Recognition of a Bifidobacterium helix-turn-helix protein by an antibody Fv

The site posed a problem of mixed chemistry. On this helix-turn-helix domain-containing protein from Bifidobacterium, nonpolar helical surfaces lay among lysine, arginine and aspartate side chains, so a binder had to cover hydrocarbon while accommodating nearby charges. All structures and outcomes were computed, and none was measured.

Target: MTVRNRNNARNSIDRPVMVKIGGIIKQLRKSLTDVNPPTREGFINAGSDLGLPADWITEKSLANIENGLNMPSLRTLYNLSIALQTDTTDLFVKISRAFLNDDKRKPTNGQTKQ

Starting Fv: VH: QVQLTESGPGLVAPSQSLSITCTVSGFSITRSDLHWVRQPPGKGLEWLVVIDIFDDKDYNSALKSRLSISKDNSKSQVFLKMNSLQTDDTAMYYCARMDNDVYWGQGTTLTVSS VL: DIELTQSPATLSVTPGDSVSLSCRASQSIDFVLHWYQQKSHESPRLLIKYANSLMSGIPSRFSGSGSGTDFTLSINSVETEDFGMYFCQQQLRGPATFGGGTKLEIK

Predicted complex (target, then binder):
Amino acid sequence: MTVRNRNNARNSIDRPVMVKIGGIIKQLRKSLTDVNPPTREGFINAGSDLGLPADWITEKSLANIENGLNMPSLRTLYNLSIALQTDTTDLFVKISRAFLNDDKRKPTNGQTKQ
Amino acid sequence: QVQLTESGPGLVAPSQSLSITCTVSGFSITRSDLHWVRQPPGKGLEWLVVIDIFDDKDYNSALKSRLSISKDNSKSQVFLKMNSLQTDDTAMYYCARMDNDVYWGQGTTLTVSS
Amino acid sequence: DIELTQSPATLSVTPGDSVSLSCRASQSIDFVLHWYQQKSHESPRLLIKYANSLMSGIPSRFSGSGSGTDFTLSINSVETEDFGMYFCQQQLRGPATFGGGTKLEIK
């Protein structure tokens, strides 16, 4: 698991977008019909059958991502697109839309240049 | 194989309401966003509305007050309603999946005429 | 809402000509721009996804380029089956929108 600052994620203005990203990943996983058992562990094992390395993600890391507690790395997101059996670019665009929609919620006066 | 099939009333009088059903086979509507698009005779494509995998909706802003969308996951059906029809609502109405592989229905014609 | 402006509205060519169709967005849509072909009495057919990704089964004479607000569909050596309508669509920002279309017709 990549080390991340969980306090920033939980308390950050990005918490709503992380919950949305996690929800997208979770719904796509749960909608798969060829995962046995239909659990996070079964999904992780099925990813290896699709060509991913044996330890491409831990169950805890996947749970944290799905629950909006951790932002996935680019590598993890790419691997997730394979295991979720969805187009990689489509998944990245869904995530981009989650950020764009969250930007509509944030006051523009409150944004500072980073 | 993936198939989307629209069915609707064909001919409707002005001021009445449209109800069109899209019946889907070959994929689960819990994994994809479902869109409605219309095309008036001899004119271009006009995007109407989408329902996403969480049943969240986004509408064509000019038509939002007249449109509603819903789906029934158990029947693999998506429903479009449009109120207060006028003659310029005459068009071919399509349902479509636009993520992963793109699929369009064959469309159903609506004529609004007295 | 994002406005997509396609130009020209009509493009008259002889088979064998090479052509470019323009699509301009009223604000940046990054690379999330798709190109459709539509022949008379048919549903639209996706040619190019995400500005430049040619769909399986689409001839290599079709190509796409651009990002941000300015996008181009190119057809190298137009064939008779290429005549019809061409639409661009953006799907980055809701509501999704289509351009007004370009009619490619035989001169």
């Amino acid at each position: 698991m990549t080390v991340r600052n969980r306090n920033n994620a939980r308390n950050s203005i990005d918490r709503p977008v992380m919950v949305k990203i996690g929800g997208i990943i979770k719904q796509l996983r749960k909608s798969l019909t060829d995962v046995n058992p239909p659990t996070r562990e079964g999904f992780i094992n099925a990813g290896s059958d699709l060509g991913l390395p044996a330890d491409w993600i831990t169950e805890k890391s996947l749970a944290n991502i799905e629950n909006g507690l951790n932002m996935p790395s680019l590598r993890t997101l790419y691997n997730l697109s394979i295991a979720l059996q969805t187009d990689t670019t489509d998944l990245f665009v869904k995530i981009s839309r989650a950020f764009l929609n969250d930007d509509k919620r944030k006051p523009t006066n409150g944004q500072t240049k980073q | 194989q993936v198939q989307l099939t629209e069915s609707g009333p064909g001919l409707v009088a002005p001021s009445q309401s449209l109800s069109i059903t899209c019946t889907v086979s070959g994929f689960s509507i819990t994994r994809s966003d479902l869109h409605w698009v219309r095309q008036p005779p001899g004119k271009g494509l006009e995007w109407l509305v989408v329902i996403d995998i969480f049943d969240d909706k986004d509408y064509n802003s000019a038509l939002k007050s007249r449109l509603s969308i819903s789906k029934d996951n158990s029947k693999s059906q998506v429903f479009l309603k449009m109120n207060s029809l006028q003659t310029d609502d005459t068009a071919m109405y399509y349902c479509a999946r636009m993520d992963n592989d793109v699929y369009w229905g064959q469309g159903t014609t609506l004529t609004v005429s007295s | 809402d994002i406005e997509l402006t396609q130009s020209p509205a009509t493009l008259s060519v002889t088979p064998g000509d090479s052509v470019s169709l323009s699509c301009r967005a009223s604000q940046s849509i990054d690379f999330v721009l798709h190109w459709y072909q539509q022949k008379s009495h048919e549903s639209p057919r996706l040619l190019i996804k995400y500005a430049n990704s040619l769909m399986s089964g689409i001839p290599s004479r079709f190509s796409g380029s651009g990002s941000g607000t300015d996008f181009t569909l190119s057809i190298n050596s137009v064939e008779t089956e290429d005549f019809g309508m061409y639409f661009c669509q953006q799907q980055l920002r809701g509501p999704a929108t289509f351009g007004g279309g370009t009619k490619l017709e035989i001169k």

Numbering ran sequentially along each chain, with binder residues marked VH or VL. The starting design served as the first lead.

(1) With VL p.Lys49Asn, engagement of the target was predicted to be severely impaired. This framework lysine had formed a salt bridge with target Asp90, whereas the shorter, neutral asparagine made no steady contact. VH Asp99 also lost target Lys94 and lay near the like charge of Asp90. Despite a new bridge from VH Asp33 to target Arg97, the charge network appeared to need a cation here, and the edit was dropped.

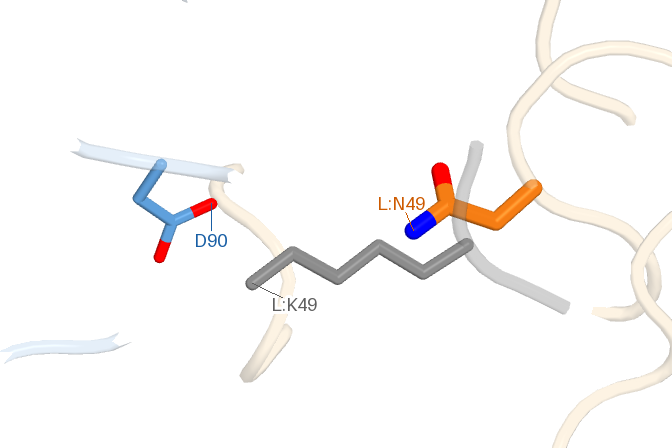
VL p.Lys49Asn near target Asp90, with the old side chain gray, the new one orange and target residues blue. Here and below, any dashes link polar atoms that lie close in one sampled model; the text counts only contacts that most of the models share.

(2) The VH p.Ile53Met mutant looked, in the model, about equal to the current lead. In CDR-H2, isoleucine had rested against target Gln27 and Leu28; methionine kept both and also reached Ile24. Either nonpolar chain seemed adequate, and isoleucine stayed.

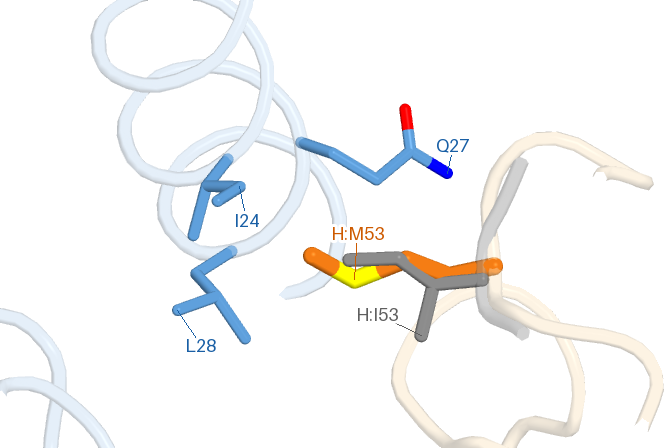
VH p.Ile53Met with target Ile24, Gln27 and Leu28.

(3) According to the model, VH p.Phe54His likely had little effect on binding. The CDR-H2 phenylalanine had covered target Lys20, Gly23, Ile24 and Gln27. Histidine covered only Gly23 and Ile24 but hydrogen-bonded to their backbone, perhaps offsetting the lost packing. It was not adopted.

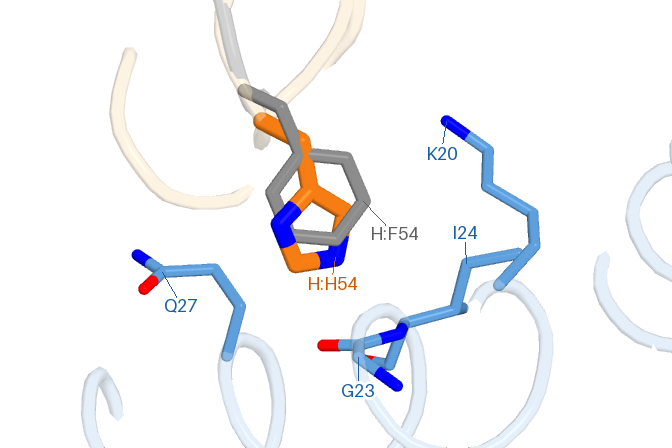
VH p.Phe54His with target Lys20, Gly23, Ile24 and Gln27.

(4) After VH p.Ile29Leu/p.Asp99Glu, predicted binding improved, and the variant became the current lead. Neither residue at position 29 in CDR-H1 touched the target steadily. In CDR-H3, glutamate preserved the salt bridge to target Lys94, while VH Ile53 lost contact with target Leu28. A longer acid might have reached the lysine more comfortably, but the contacts did not explain the gain, and neither edit was tested alone.

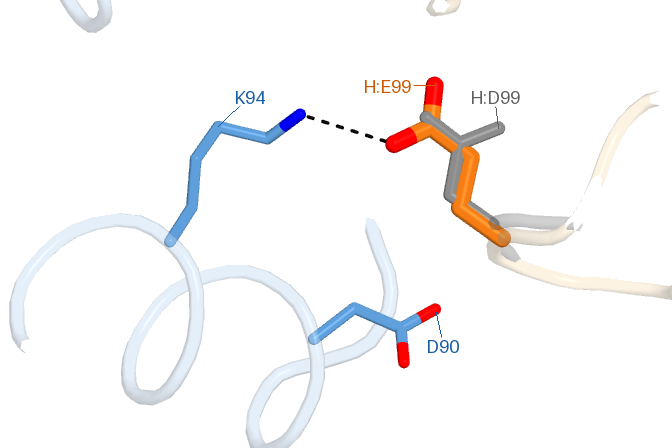
VH p.Asp99Glu with target Asp90 and Lys94.

(5) The complex bearing VH p.Thr30Arg was predicted to be about as tight as that of the current lead. Both residues hydrogen-bonded to target Gln27 through the CDR-H1 backbone, an interaction that needed no particular side chain. Arginine found no further partner, and threonine was retained.

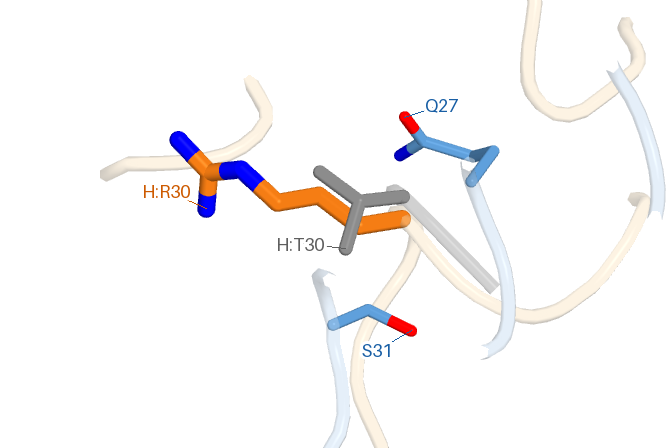
VH p.Thr30Arg with target Gln27 and Ser31.

(6) When the binder took on VH p.Arg31Leu, its modelled engagement fell sharply. The CDR-H1 arginine had hydrogen-bonded to target Ser31 and the backbone of Leu28, Leu84 and Gln85, while lying against Leu28 and Ser31. Leucine met only target Gln27, in a shifted pose that also broke the bridge from VH Asp33 to target Lys94. A branched hydrocarbon may have fitted poorly among these polar groups, and the edit was discarded.

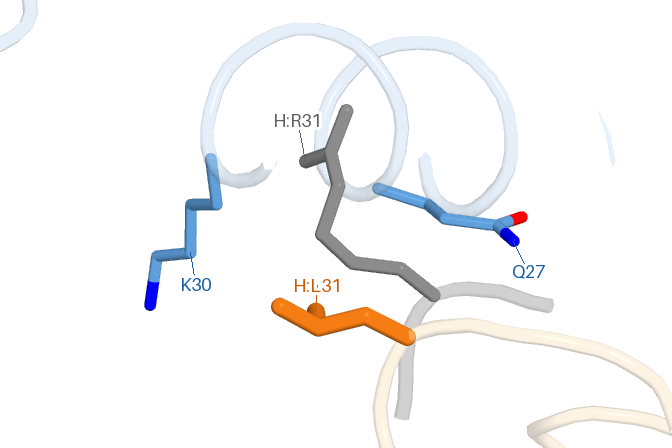
VH p.Arg31Leu with target Gln27 and Lys30, the old binder overlaid on the new pose.

(7) The VH p.Ile53Asn mutant looked like a large step backward in predicted binding. Isoleucine had lain against target Gln27, but the variant could not be placed reliably, so its contacts were unknown. Since methionine had been tolerated, the position probably required nonpolar bulk, which a small amide lacked. Isoleucine again stayed.

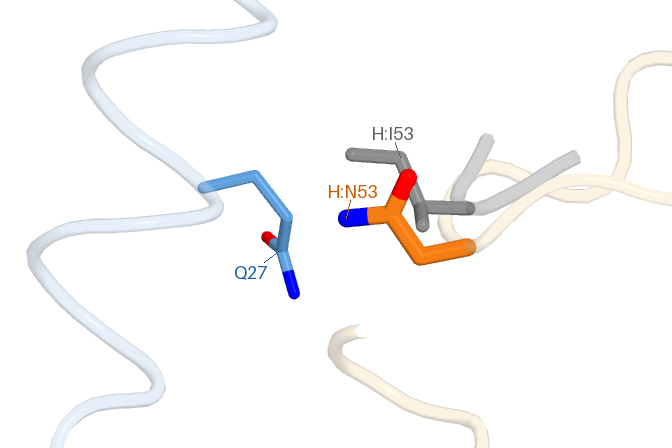
VH p.Ile53Asn with target Gln27, the variant overlaid on the earlier pose.

(8) By the model's account, VL p.Tyr50Ala/p.Arg93Tyr likely diminished binding greatly. The CDR-L2 tyrosine had covered target Thr89 and Val93 and hydrogen-bonded to Asp90, whereas the CDR-L3 arginine had only grazed target Leu100. The variant docked differently, with VL Ala50 against target Ser31 and VL Tyr93 against target Ile24. Losing the ring and hydroxyl at position 50 was a plausible cause, though the edits were not separated. Neither was kept.

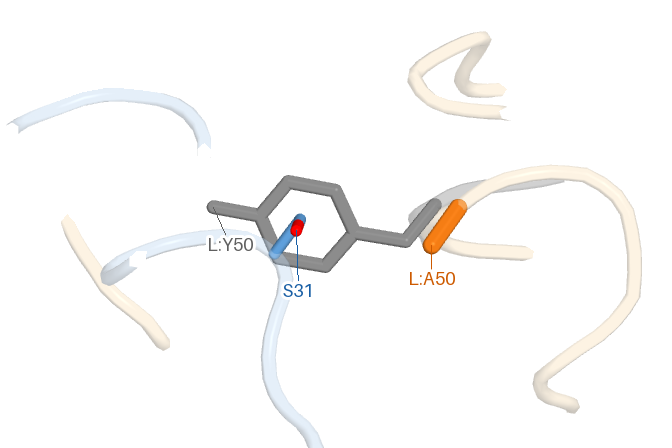
VL p.Tyr50Ala with target Ser31, the old binder overlaid on the new pose.

(9) After VH p.Arg31Gly/VL p.Lys49Arg, computed binding remained comparable, and the current lead stood. Glycine gave up the arginine's hydrogen bonds and merely brushed target Leu28 and Ser31. VL Arg49 maintained the bridge to target Asp90, and VH Asn100 gained packing against target Thr86. Either the lost bonds were dispensable or other changes compensated. The earlier penalty for leucine may therefore have reflected poor fit more than missing bonds.

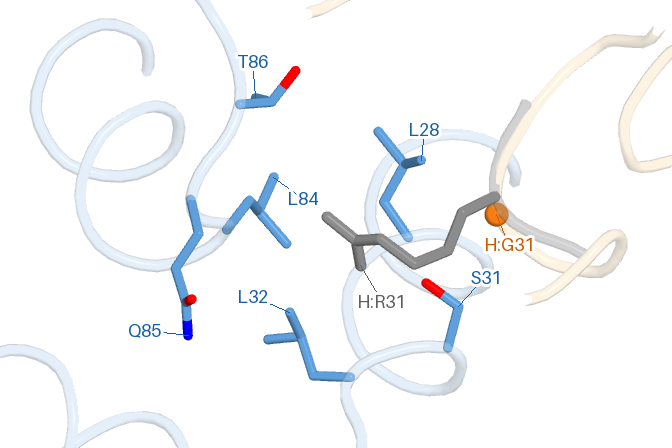
VH p.Arg31Gly with target Leu28, Ser31, Leu32, Leu84, Gln85 and Thr86.

(10) The complex bearing VL p.Val32Ala/p.Leu92Glu was predicted to be looser than that of the current lead. Shortening the CDR-L1 valine removed its contact with target Val93. In CDR-L3, leucine had met target Leu100, but glutamate lay against Val93 instead. Two hydrophobic pairings were lost and a charge approached a nonpolar surface, so either edit could have been responsible. Both were dropped.

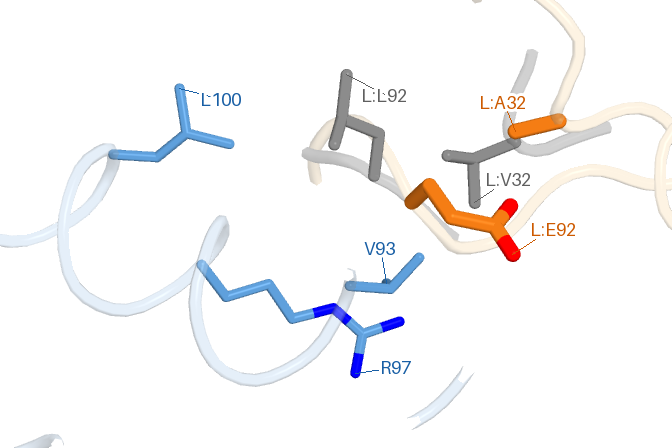
VL p.Val32Ala/p.Leu92Glu with target Val93, Arg97 and Leu100.

(11) With VL p.Gly94Tyr, engagement was expected to be enhanced, and the edit joined the current lead. The CDR-L3 glycine had made no steady contact, whereas tyrosine both lay against target Arg97 and hydrogen-bonded to it. An aromatic ring with a hydroxyl suited arginine's flat, charged head, which probably accounted for the gain.

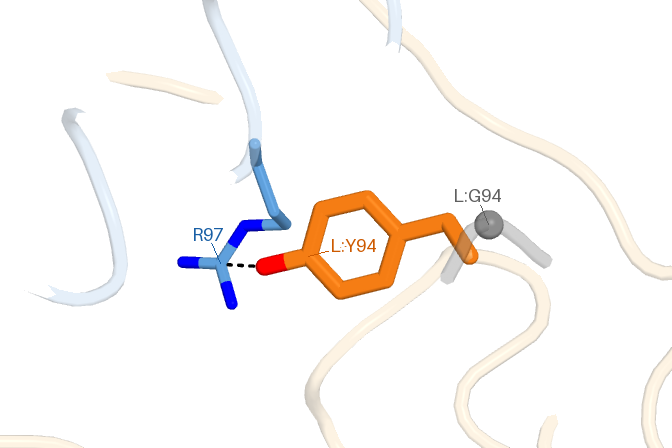
VL p.Gly94Tyr with target Arg97.

(12) The VH p.Phe54Leu mutant looked like an improvement in the model and became the current lead. Leucine covered the same target residues as phenylalanine: Lys20, Gly23, Ile24 and Gln27. Meanwhile, neighbouring VH Ile53 gained contact with target Ile24 and Leu28. The smaller aliphatic chain may have let the loop settle more snugly against the helix.

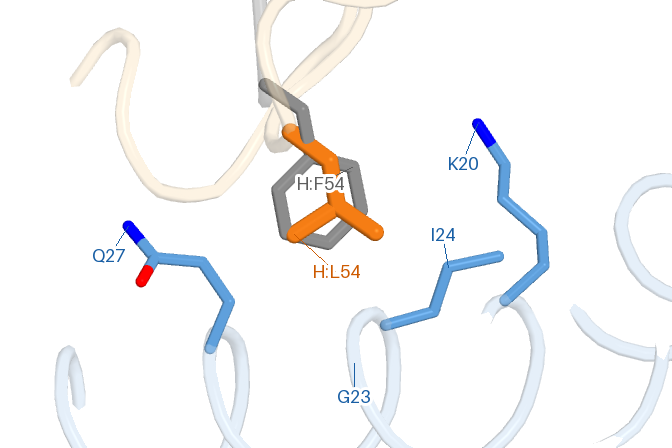
VH p.Phe54Leu with target Lys20, Gly23, Ile24 and Gln27.

(13) The model indicated that VH p.Asp33Leu/VL p.Gly94, restored by the edit p.Tyr94Gly, likely weakened binding severely, and the pair was rejected. The edits removed the CDR-H1 carboxylate that had paired with target Lys94 and the tyrosine that had held target Arg97. No dependable binding geometry emerged. Earlier designs had docked with VL Gly94, which cast suspicion on the loss of the acid, although that edit was never isolated.

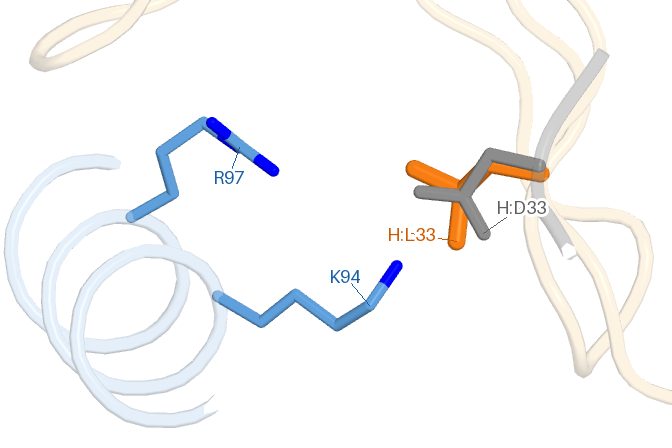
VH p.Asp33Leu with target Lys94 and Arg97, the variant overlaid on the earlier pose.

(14) After VH p.Arg31Tyr, predicted binding was essentially unchanged, and arginine was retained. Tyrosine kept hydrogen bonds to the backbone of target Leu84 and Gln85 and covered Leu28, Ser31 and Leu32. It lost the bonds to Leu28 and Ser31, while VH Thr30 switched its hydrogen bonding from target Gln27 to Ser31. A long, neutral donor thus seemed able to replace the cation.

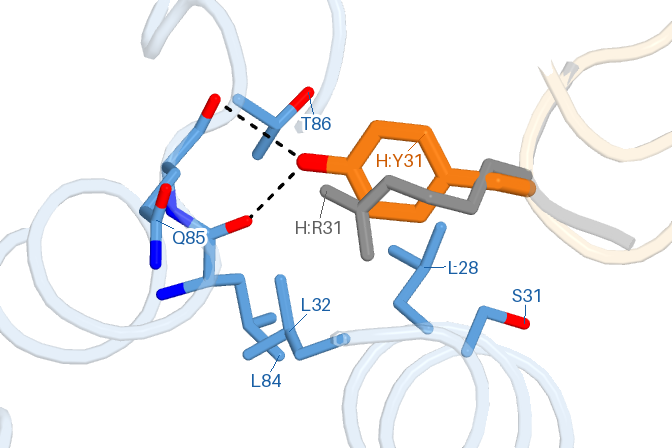
VH p.Arg31Tyr with target Leu28, Ser31, Leu32, Leu84, Gln85 and Thr86.

(15) The complex bearing VH p.Leu54Tyr was computed to be looser than that of the current lead. Tyrosine kept leucine's contacts with target Lys20 and Gly23 but lost Ile24 and Gln27, although VH Glu99 gained packing against target Asp90. The larger ring apparently sat less well on this helix, and leucine stayed.

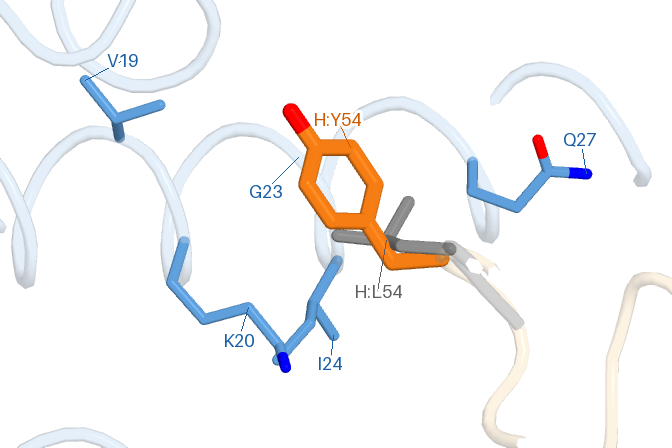
VH p.Leu54Tyr with target Val19, Lys20, Gly23, Ile24 and Gln27.

(16) When the binder took on VH p.Asn100Ser/VL p.Arg93Glu, its predicted engagement was preserved. In CDR-H3, serine lost asparagine's hydrogen bond to the backbone of target Asp87 but kept the main-chain bond to Asp90. VL Glu93 lay against target Leu100, as arginine had, and added a salt bridge to Lys104. Gain and loss may have cancelled, or both may have been minor. Neither edit was adopted.

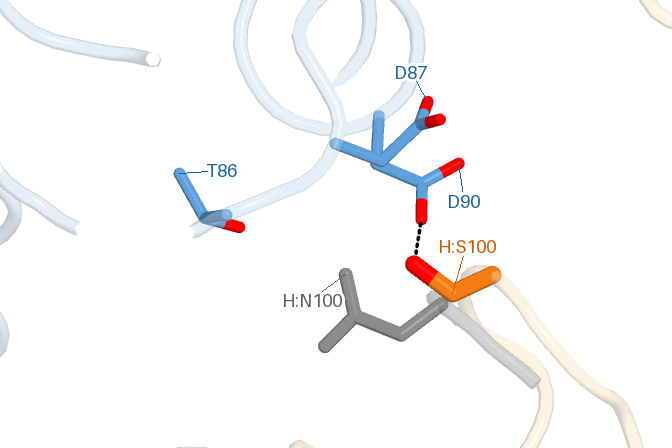
VH p.Asn100Ser with target Thr86, Asp87 and Asp90.

The best design was that of trial 12, carrying VH p.Ile29Leu/p.Phe54Leu/p.Asp99Glu and VL p.Gly94Tyr. Its interface was modelled with confidence, and its predicted binding was far better than that of the starting Fv.

Final Fv: VH: QVQLTESGPGLVAPSQSLSITCTVSGFSLTRSDLHWVRQPPGKGLEWLVVIDILDDKDYNSALKSRLSISKDNSKSQVFLKMNSLQTDDTAMYYCARMENDVYWGQGTTLTVSS VL: DIELTQSPATLSVTPGDSVSLSCRASQSIDFVLHWYQQKSHESPRLLIKYANSLMSGIPSRFSGSGSGTDFTLSINSVETEDFGMYFCQQQLRYPATFGGGTKLEIK

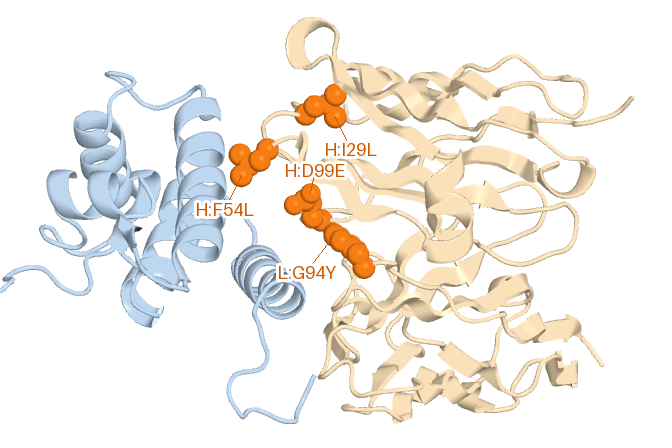
The whole final complex, with the target pale blue, the binder pale orange and side chains differing from the start as orange spheres.

The predictions favored a binder that paired the target's charges and covered the nonpolar surfaces between them. Target Asp90 called for a cation at VL 49, and target Arg97 rewarded tyrosine at VL 94. Acids at VH 33 and 99 met target Lys94, while those at VH 52 and 56, never varied, met Lys20. The helix around target Ile24 suited isoleucine or methionine at VH 53 and, among the residues tried, leucine at VH 54. VL Tyr50, Val32 and Leu92 covered target Thr89, Val93 and Leu100 and appeared worth preserving, though the evidence came from paired edits. VH 31 accepted arginine or tyrosine, and glycine alongside VL Arg49. The predictions disfavored asparagine at VL 49 or VH 53, leucine at VH 31, tyrosine at VH 54, and combinations that stripped the acid from VH 33 or nonpolar cover from VL.